# Substitutions in a nanobody modelled against a DUF1364 protein

The target was a DUF1364 domain-containing protein from Pseudomonadota, possibly represented here by a single domain.

Target sequence: MNPKLRQSARGRECTLRLAGACNRNPETTVLCHVKTGGMGRKCPDTAAFFGCSDCHSIYDRADSRWMDYGQDYLAAQALRALVETHEIWKTEGLLNA

Starting nanobody: QVQLVESGGGLVQAGGSLRLSCAASGRTDSINAMGWFRQAQGKEREFVATIIVVSDKAYYTNSVKGRFTISRDDATNTVYLQMNSLKPEDTAIYYCAASRYVSLDRLGDPSLYQYWGQGTQVTVSS

The two are predicted to dock like this:
């Protein structure tokens, strides 16, 4: 696995950008794995997006504000964030062949 | 606390080459982009080139593409600017800059960069 995908989140703008919650602080950005609904299943690092600390906590449901958005909205935003993050990886040459 | 020290400037004839170095010291683990800006007398500081630490992807202003190459040595925390086919209009003070942030549409914006070197003079004579 290419460890540079996790490193690439450092210093980047959040791609999830949840309205009303995103802190827009690139110092907090981490790689956030997309949820597939199965407990114990791990998504590869390519099934991920850049999330600030607030957006990450909400998406993972560690922050109760996730209820204000609902699962359908969060899934739709995660899909958009995934696409944007992949465009960044493509531009940077970080995706494996 | 990050310190950047440039070296390698000087006087060179048009068509010649110079290699600039920028050694980073201090808390360098927070640096995610490093690059070069230049300032000719009476002009604003302008972007030359930046390299992204995680990817080693390099970005250049159009006027130096094909002539200048930015590279990085991770072991020594040093960034280089190889300048070939130098022209009198390349005459400027060259500044090393470093950023904690990566914003690809802002790499040319001096405000993206938190750390700056003292500058090294490059003079290209006809």
């Amino acid at each position: 696995m290419n460890p540079k995908l996790r490193q690439s989140a450092r210093g980047r703008e959040c791609t999830l950008r949840l309205a009303g919650a995103c802190n827009r602080n690139p110092e907090t950005t981490v790689l956030c794995h997309v949820k597939t609904g199965g407990m114990g299943r791990k998504c590869p690092d390519t099934a991920a997006f850049f999330g600030c600390s607030d957006c990450h906590s909400i998406y993972d449901r560690a922050d109760s504000r996730w209820m204000d958005y609902g699962q359908d909205y969060l899934a739709a935003q995660a899909l958009r964030a995934l696409v944007e993050t992949h465009e960044i990886w493509k531009t940077e040459g970080l995706l494996n062949a | 606390q990050v310190q950047l020290v440039e070296s390698g400037g000087g006087l060179v004839q048009a068509g010649g080459s110079l290699r600039l170095s920028c050694a980073a010291s201090g808390r360098t683990d927070s640096i995610n982009a490093m690059g070069w800006f230049r300032q000719a007398q009476g002009k604003e500081r302008e972007f030359v080139a930046t390299i992204i630490v995680v990817s080693d992807k390099a970005y250049y202003t159009n006027s130096v593409k094909g002539r200048f190459t930015i590279s990085r040595d991770d072991a020594t925390n040093t960034v280089y600017l190889q300048m070939n086919s130098l022209k009198p209009e390349d005459t400027a003070i060259y500044y090393c800059a470093a950023s904690r942030y990566v914003s690809l549409d802002r790499l040319g914006d001096p405000s993206l960069y938190q750390y700056w070197g003292q500058g090294t003079q490059v003079t290209v004579s006809s």

The site comprised target residues K4, Q7, S8, P26, E27, I88, T91 and E92 in helices, and R10, G11, R12, E13 and L94 in loops. All structures and changes in binding described here were computed, not measured. Numbering runs sequentially along each chain, without an antibody scheme, and every substitution was in the nanobody.

## Round 1: S103G

S103G was predicted to underperform the starting design. In CDR3, S103 had only grazed target E13, yet with glycine the complex could not be modelled confidently. Added loop flexibility may have been responsible.

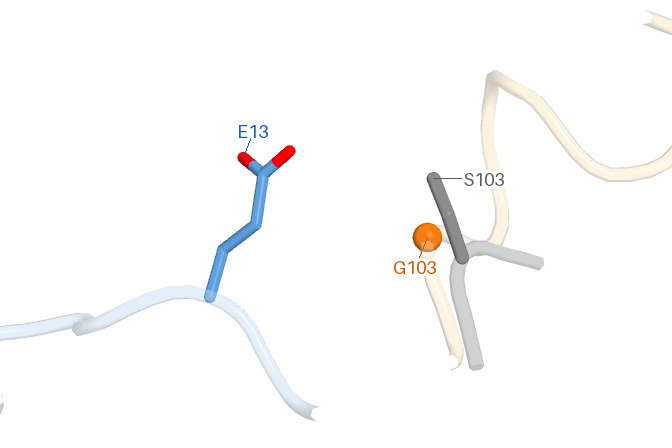
S103G beside target E13, with the old side chain gray, the new one orange and target residues blue. Throughout, dashed lines are the polar contacts of just the one model drawn; the text follows the consensus of the predictions, so the two can differ.

## Round 2: N32D + Y59Q + V102T

With N32D + Y59Q + V102T, the modelled complex appeared far less stable than the starting one, and its arrangement was uncertain. N32 in CDR1 had rested on target R10, and Y59 in CDR2 had brushed target T91 and E92. V102 in CDR3 had packed on target R12 and hydrogen-bonded to G11, backbone to backbone. No substitution could be blamed individually.

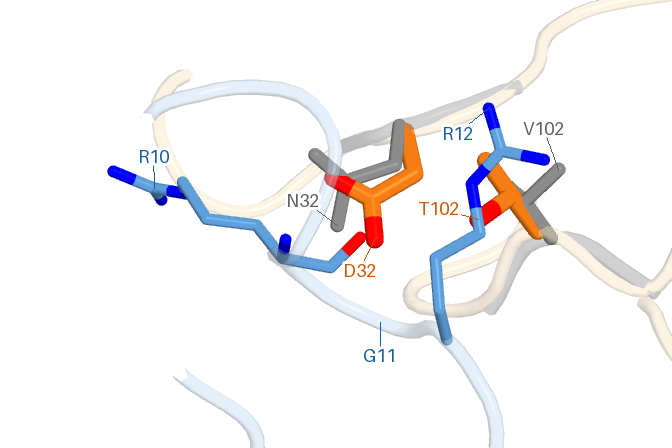
V102T and N32D, overlaid on the earlier pose, with target R10, G11 and R12.

## Round 3: I52Q + Y101E + L104F

Predicted binding fell sharply for I52Q + Y101E + L104F, and no reliable pose emerged. I52 in CDR2 and L104 in CDR3 had packed on target E92. Y101 in CDR3 had lain against target P26 and E27, hydrogen-bonding to the latter. A glutamate there might repel E27, although this was not tested alone.

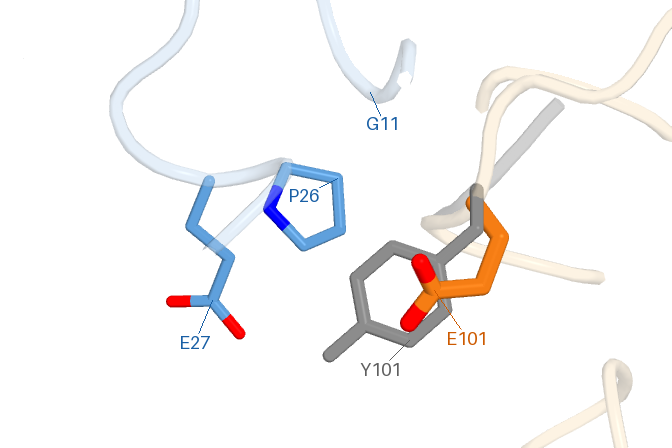
Y101E, overlaid on the earlier pose, with target G11, P26 and E27.

## Round 4: S55R

S55R was predicted to perform far below the starting design and could not be placed with confidence. S55 in CDR2 had hydrogen-bonded to target E92 and packed against E92 and L94. Arginine complements glutamate in charge, but was probably too large for this position.

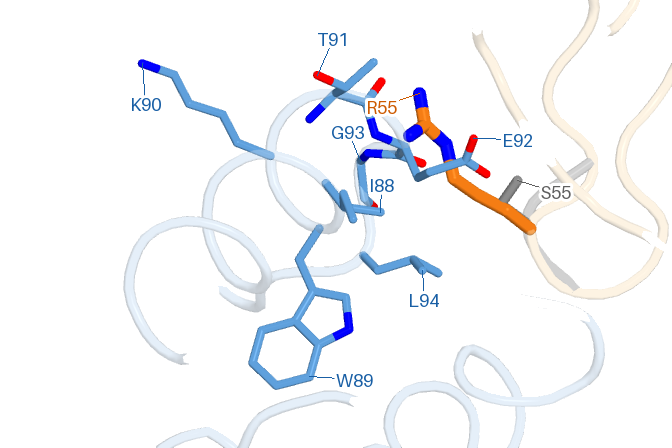
S55R, overlaid on the earlier pose, with the target stretch from I88 to L94.

## Round 5: N32D + V54T + R100M

The complex carrying N32D + V54T + R100M was computed to be much less stable, with no dependable pose. Besides altering the contact with target R10, the set changed V54 in CDR2, which had packed on target K4, Q7 and S8 and made a backbone hydrogen bond to K4. It also removed the charge with which R100 in CDR3 had paired with target E27. These effects could not be separated.

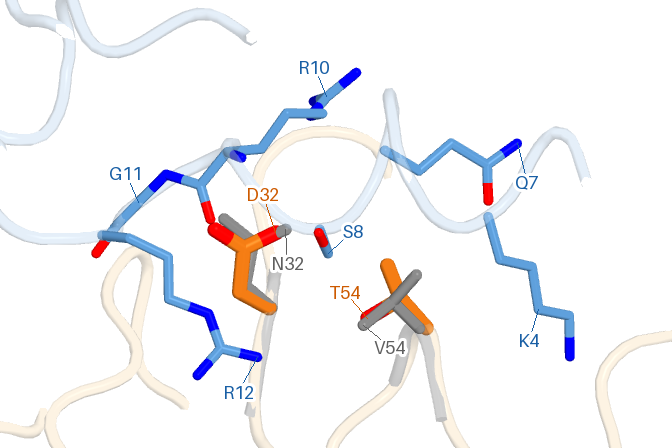
V54T and N32D, overlaid on the earlier pose, with target K4, Q7, S8 and R10 to R12.

## Round 6: V102I

V102I increased predicted binding and was carried forward. Isoleucine kept the backbone bond to target G11 and the packing on R12, whose aliphatic stem its extra carbon may have covered better. Elsewhere, nanobody K57 gained packing on target E92 as L104 lost it, and nanobody S103 formed a hydrogen bond to target E13.

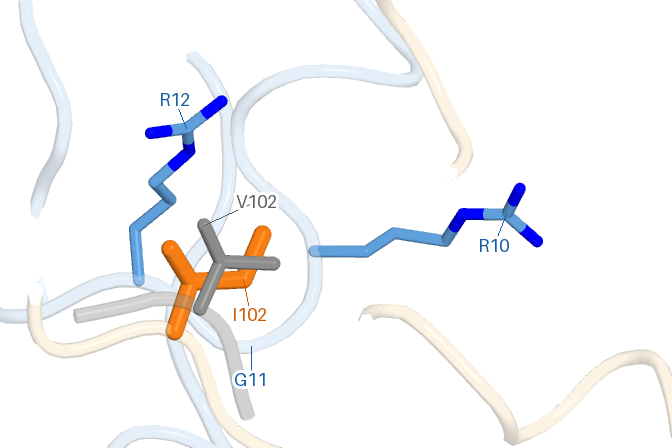
V102I with target R10, G11 and R12.

## Round 7: S103Y

S103Y was predicted to outperform the best design so far by a wide margin, and was retained. Tyrosine packed on target E13 in place of serine's hydrogen bond. Nanobody L104 now reached target I88 and nanobody R106 formed a salt bridge with E13, although V54 stopped packing on target K4. The broad ring may have helped seat CDR3 as a whole.

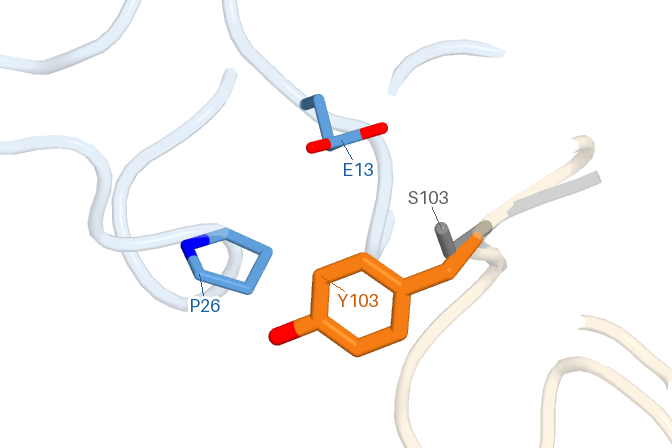
S103Y with target E13 and P26.

## Round 8: I52Y + R100H + Y103R

With I52Y + R100H + Y103R, the modelled complex appeared far less stable than the best design so far, and its pose was unresolved. The set enlarged I52, then only lightly touching target R12 and E92, and replaced both the arginine paired with target E27 and the ring on E13. Any of these could have contributed.

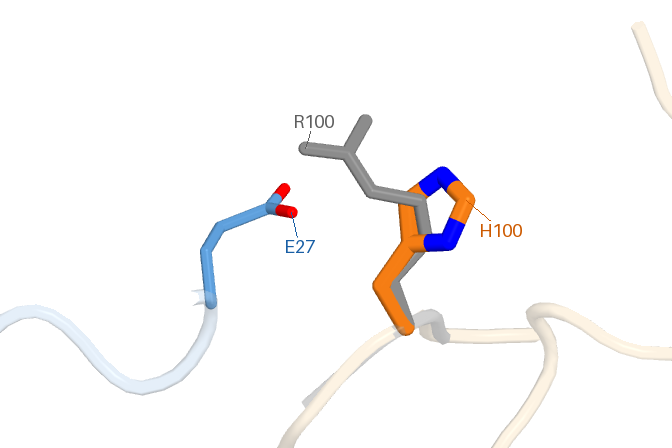
R100H, overlaid on the earlier pose, with target E27.

## Round 9: S55G

S55G caused a large decrease in predicted binding. Glycine lost the hydrogen bond to target E92 and scarcely reached E92 or L94, while nanobody V54 lost its backbone bond to target K4. A new hydrogen bond from nanobody Y59 to E92 did not compensate. Together with S55R, this suggested a need for a small polar side chain.

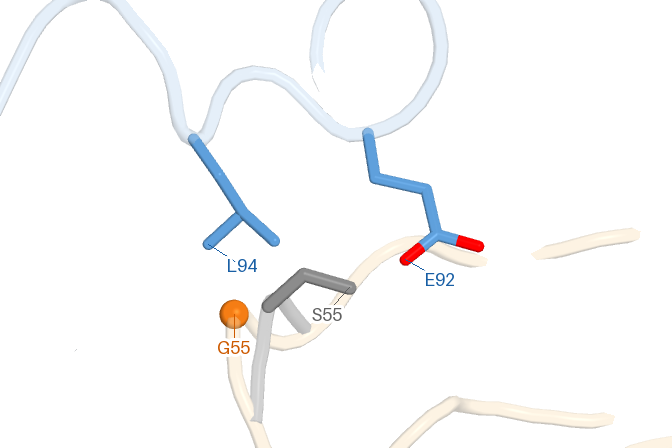
S55G with target E92 and L94.

## Round 10: V54K

V54K was predicted to fall well short of the best design so far and gave no trustworthy pose. Valine had packed on target Q7 and S8, with its backbone bonded to K4. A long, positive side chain plausibly fitted poorly so near target K4, R10 and R12.

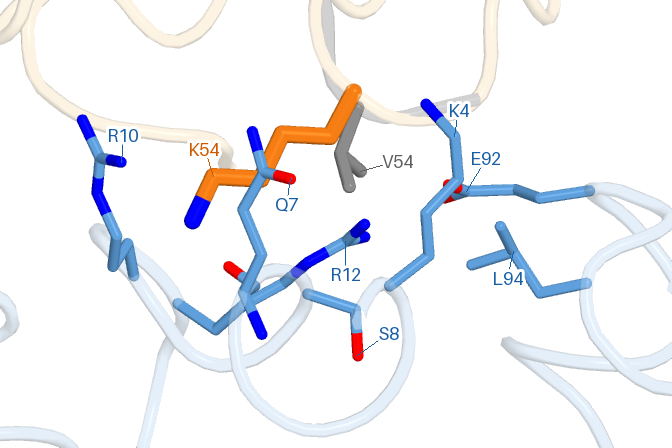
V54K, overlaid on the earlier pose, with target residues including K4, Q7, S8, R10 and R12.

## Round 11: Y103H

The Y103H complex was computed to be much less stable. Histidine still packed on target E13 and added a hydrogen bond to it, so the contacts did not explain the loss. Tyrosine's larger ring may have mattered more than a polar bond.

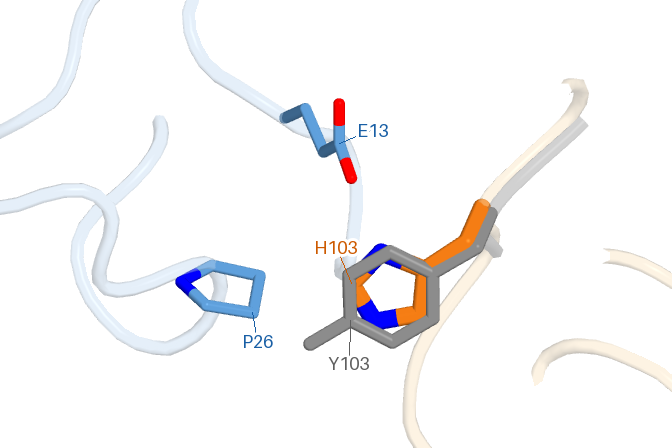
Y103H with target E13 and P26.

## Round 12: A33L + A58T + Y101F

Predicted binding rose with A33L + A58T + Y101F, and all three were kept. Positions 33 in CDR1 and 58 in CDR2 made no persistent target contact before or after. F101 packed on target P26 and E27 without tyrosine's hydrogen bond, and nanobody Y103 gained packing on P26. That bond seemed dispensable, but no single substitution could be credited.

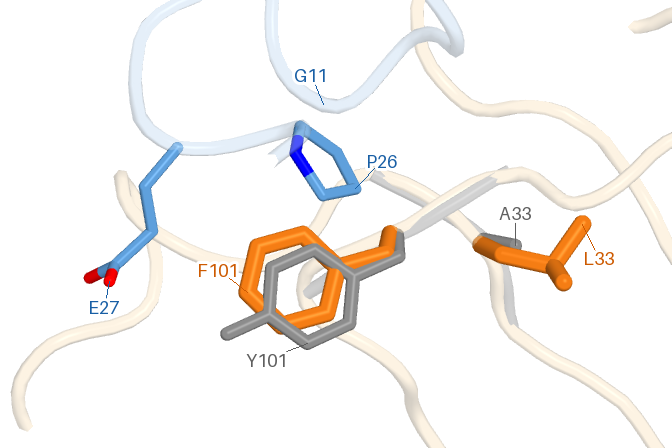
Y101F and A33L, with target G11, P26 and E27.

## Round 13: I52Q

I52Q was predicted to underperform the best design so far by a large margin. Where isoleucine had skimmed target R12 and E92, glutamine hydrogen-bonded to both, but nanobody S55 lost its hydrogen bond and packing with E92. The new bonds apparently displaced a more valuable interaction.

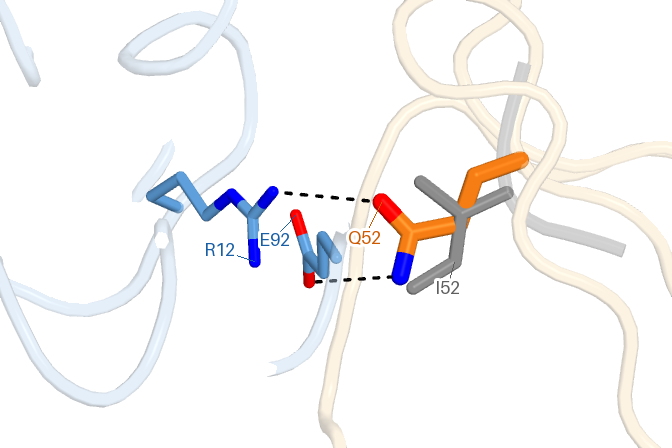
I52Q with target R12 and E92.

## Round 14: R100Y

With R100Y, the modelled complex appeared about as stable as the best design so far, which was left unchanged. Tyrosine exchanged the salt bridge to target E27 for packing on G11, and nanobody D29 in CDR1 lost a backbone hydrogen bond to target R10. The new packing may have offset these losses.

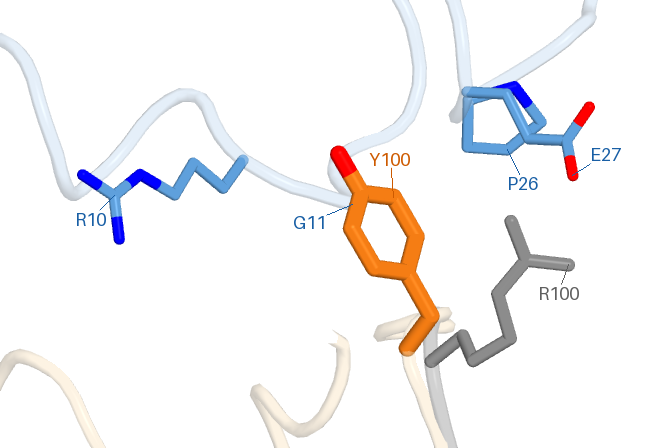
R100Y with target R10, G11, P26 and E27.

## Round 15: S55T + R100K + D105I

Predicted binding dropped steeply for S55T + R100K + D105I. T55 kept serine's contacts with target E92 and L94, and K100 kept the salt bridge to E27. In CDR3, I105 removed a negative charge near target E13 but made no lasting contact. Nanobody L104 lost its packing on target I88, a possible cause that could not be traced to one substitution.

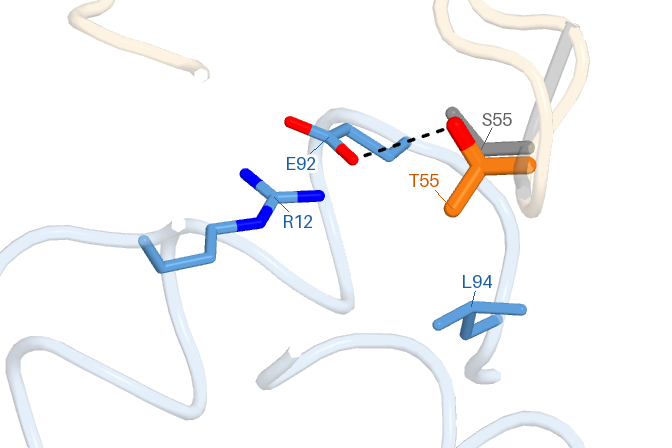
S55T with target R12, E92 and L94.

## Round 16: I52S + S55T + Y103L

I52S + S55T + Y103L was predicted to perform far worse than the best design so far, and its placement was uncertain. The set changed both CDR2 residues beside target E92 and removed the ring lying on target E13 and P26. Both positions 55 and 103 had been sensitive individually, so the cause remained open.

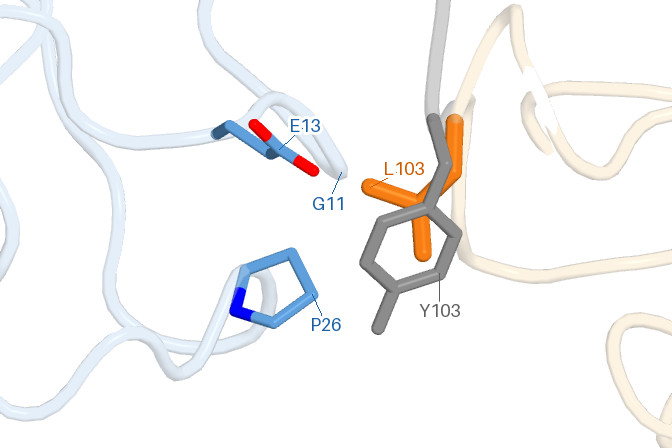
Y103L, overlaid on the earlier pose, with target G11, E13 and P26.

## Round 17: F101N

The F101N complex was computed to be about as stable as the best design so far, and the substitution was not adopted. Asparagine kept the packing on target P26 but lost that on E27, suggesting that a ring was not essential here.

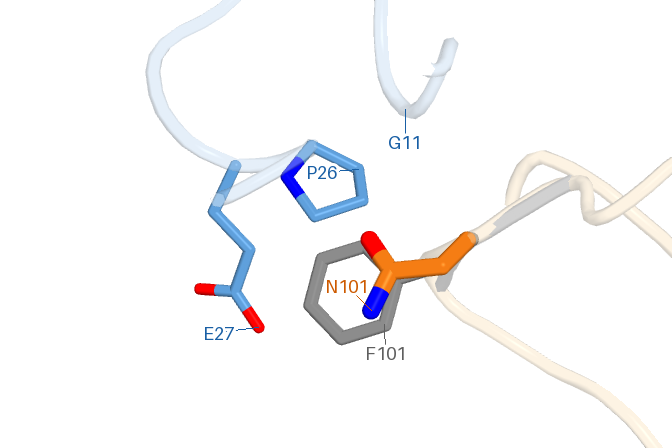
F101N with target G11, P26 and E27.

## The resulting design and the target's preferences

The best design overall carried A33L + A58T + Y101F + V102I + S103Y. It had a confidently modelled interface and was predicted to bind far better than the starting nanobody.

Final sequence: QVQLVESGGGLVQAGGSLRLSCAASGRTDSINLMGWFRQAQGKEREFVATIIVVSDKTYYTNSVKGRFTISRDDATNTVYLQMNSLKPEDTAIYYCAASRFIYLDRLGDPSLYQYWGQGTQVTVSS

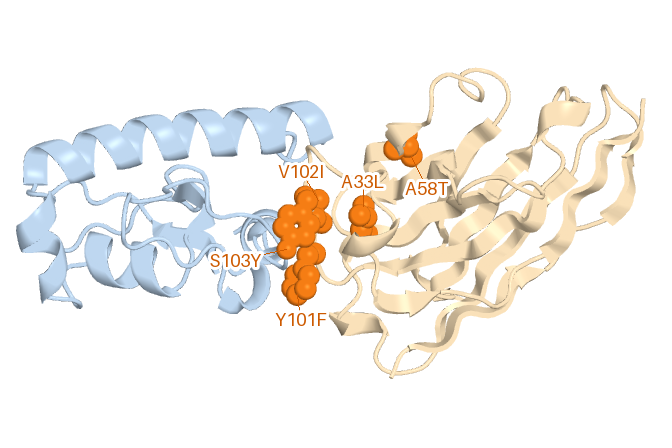
The final complex, with the target pale blue, the nanobody pale orange and the substituted side chains as orange spheres.

In CDR3, the predictions favored isoleucine at 102, packed on target R12 and backbone-bonded to G11, and tyrosine at 103, lying on target E13 and P26. These were accompanied by nanobody L104 on target I88 and nanobody R106 paired with target E13. Positions 100 and 101 were more permissive, accepting arginine or tyrosine and phenylalanine or asparagine, respectively.

In CDR2, they favored a small, hydroxyl-bearing serine at 55 against target E92 and L94, a compact valine at 54 against target Q7 and S8, and a nonpolar isoleucine at 52. They disfavored glycine at 55 or 103, long positive side chains at 54 or 55, glutamine at 52 and histidine at 103. Overall, the predictions favored close packing and preservation of the S55 bond to target E92 over simply adding hydrogen bonds or complementary charges.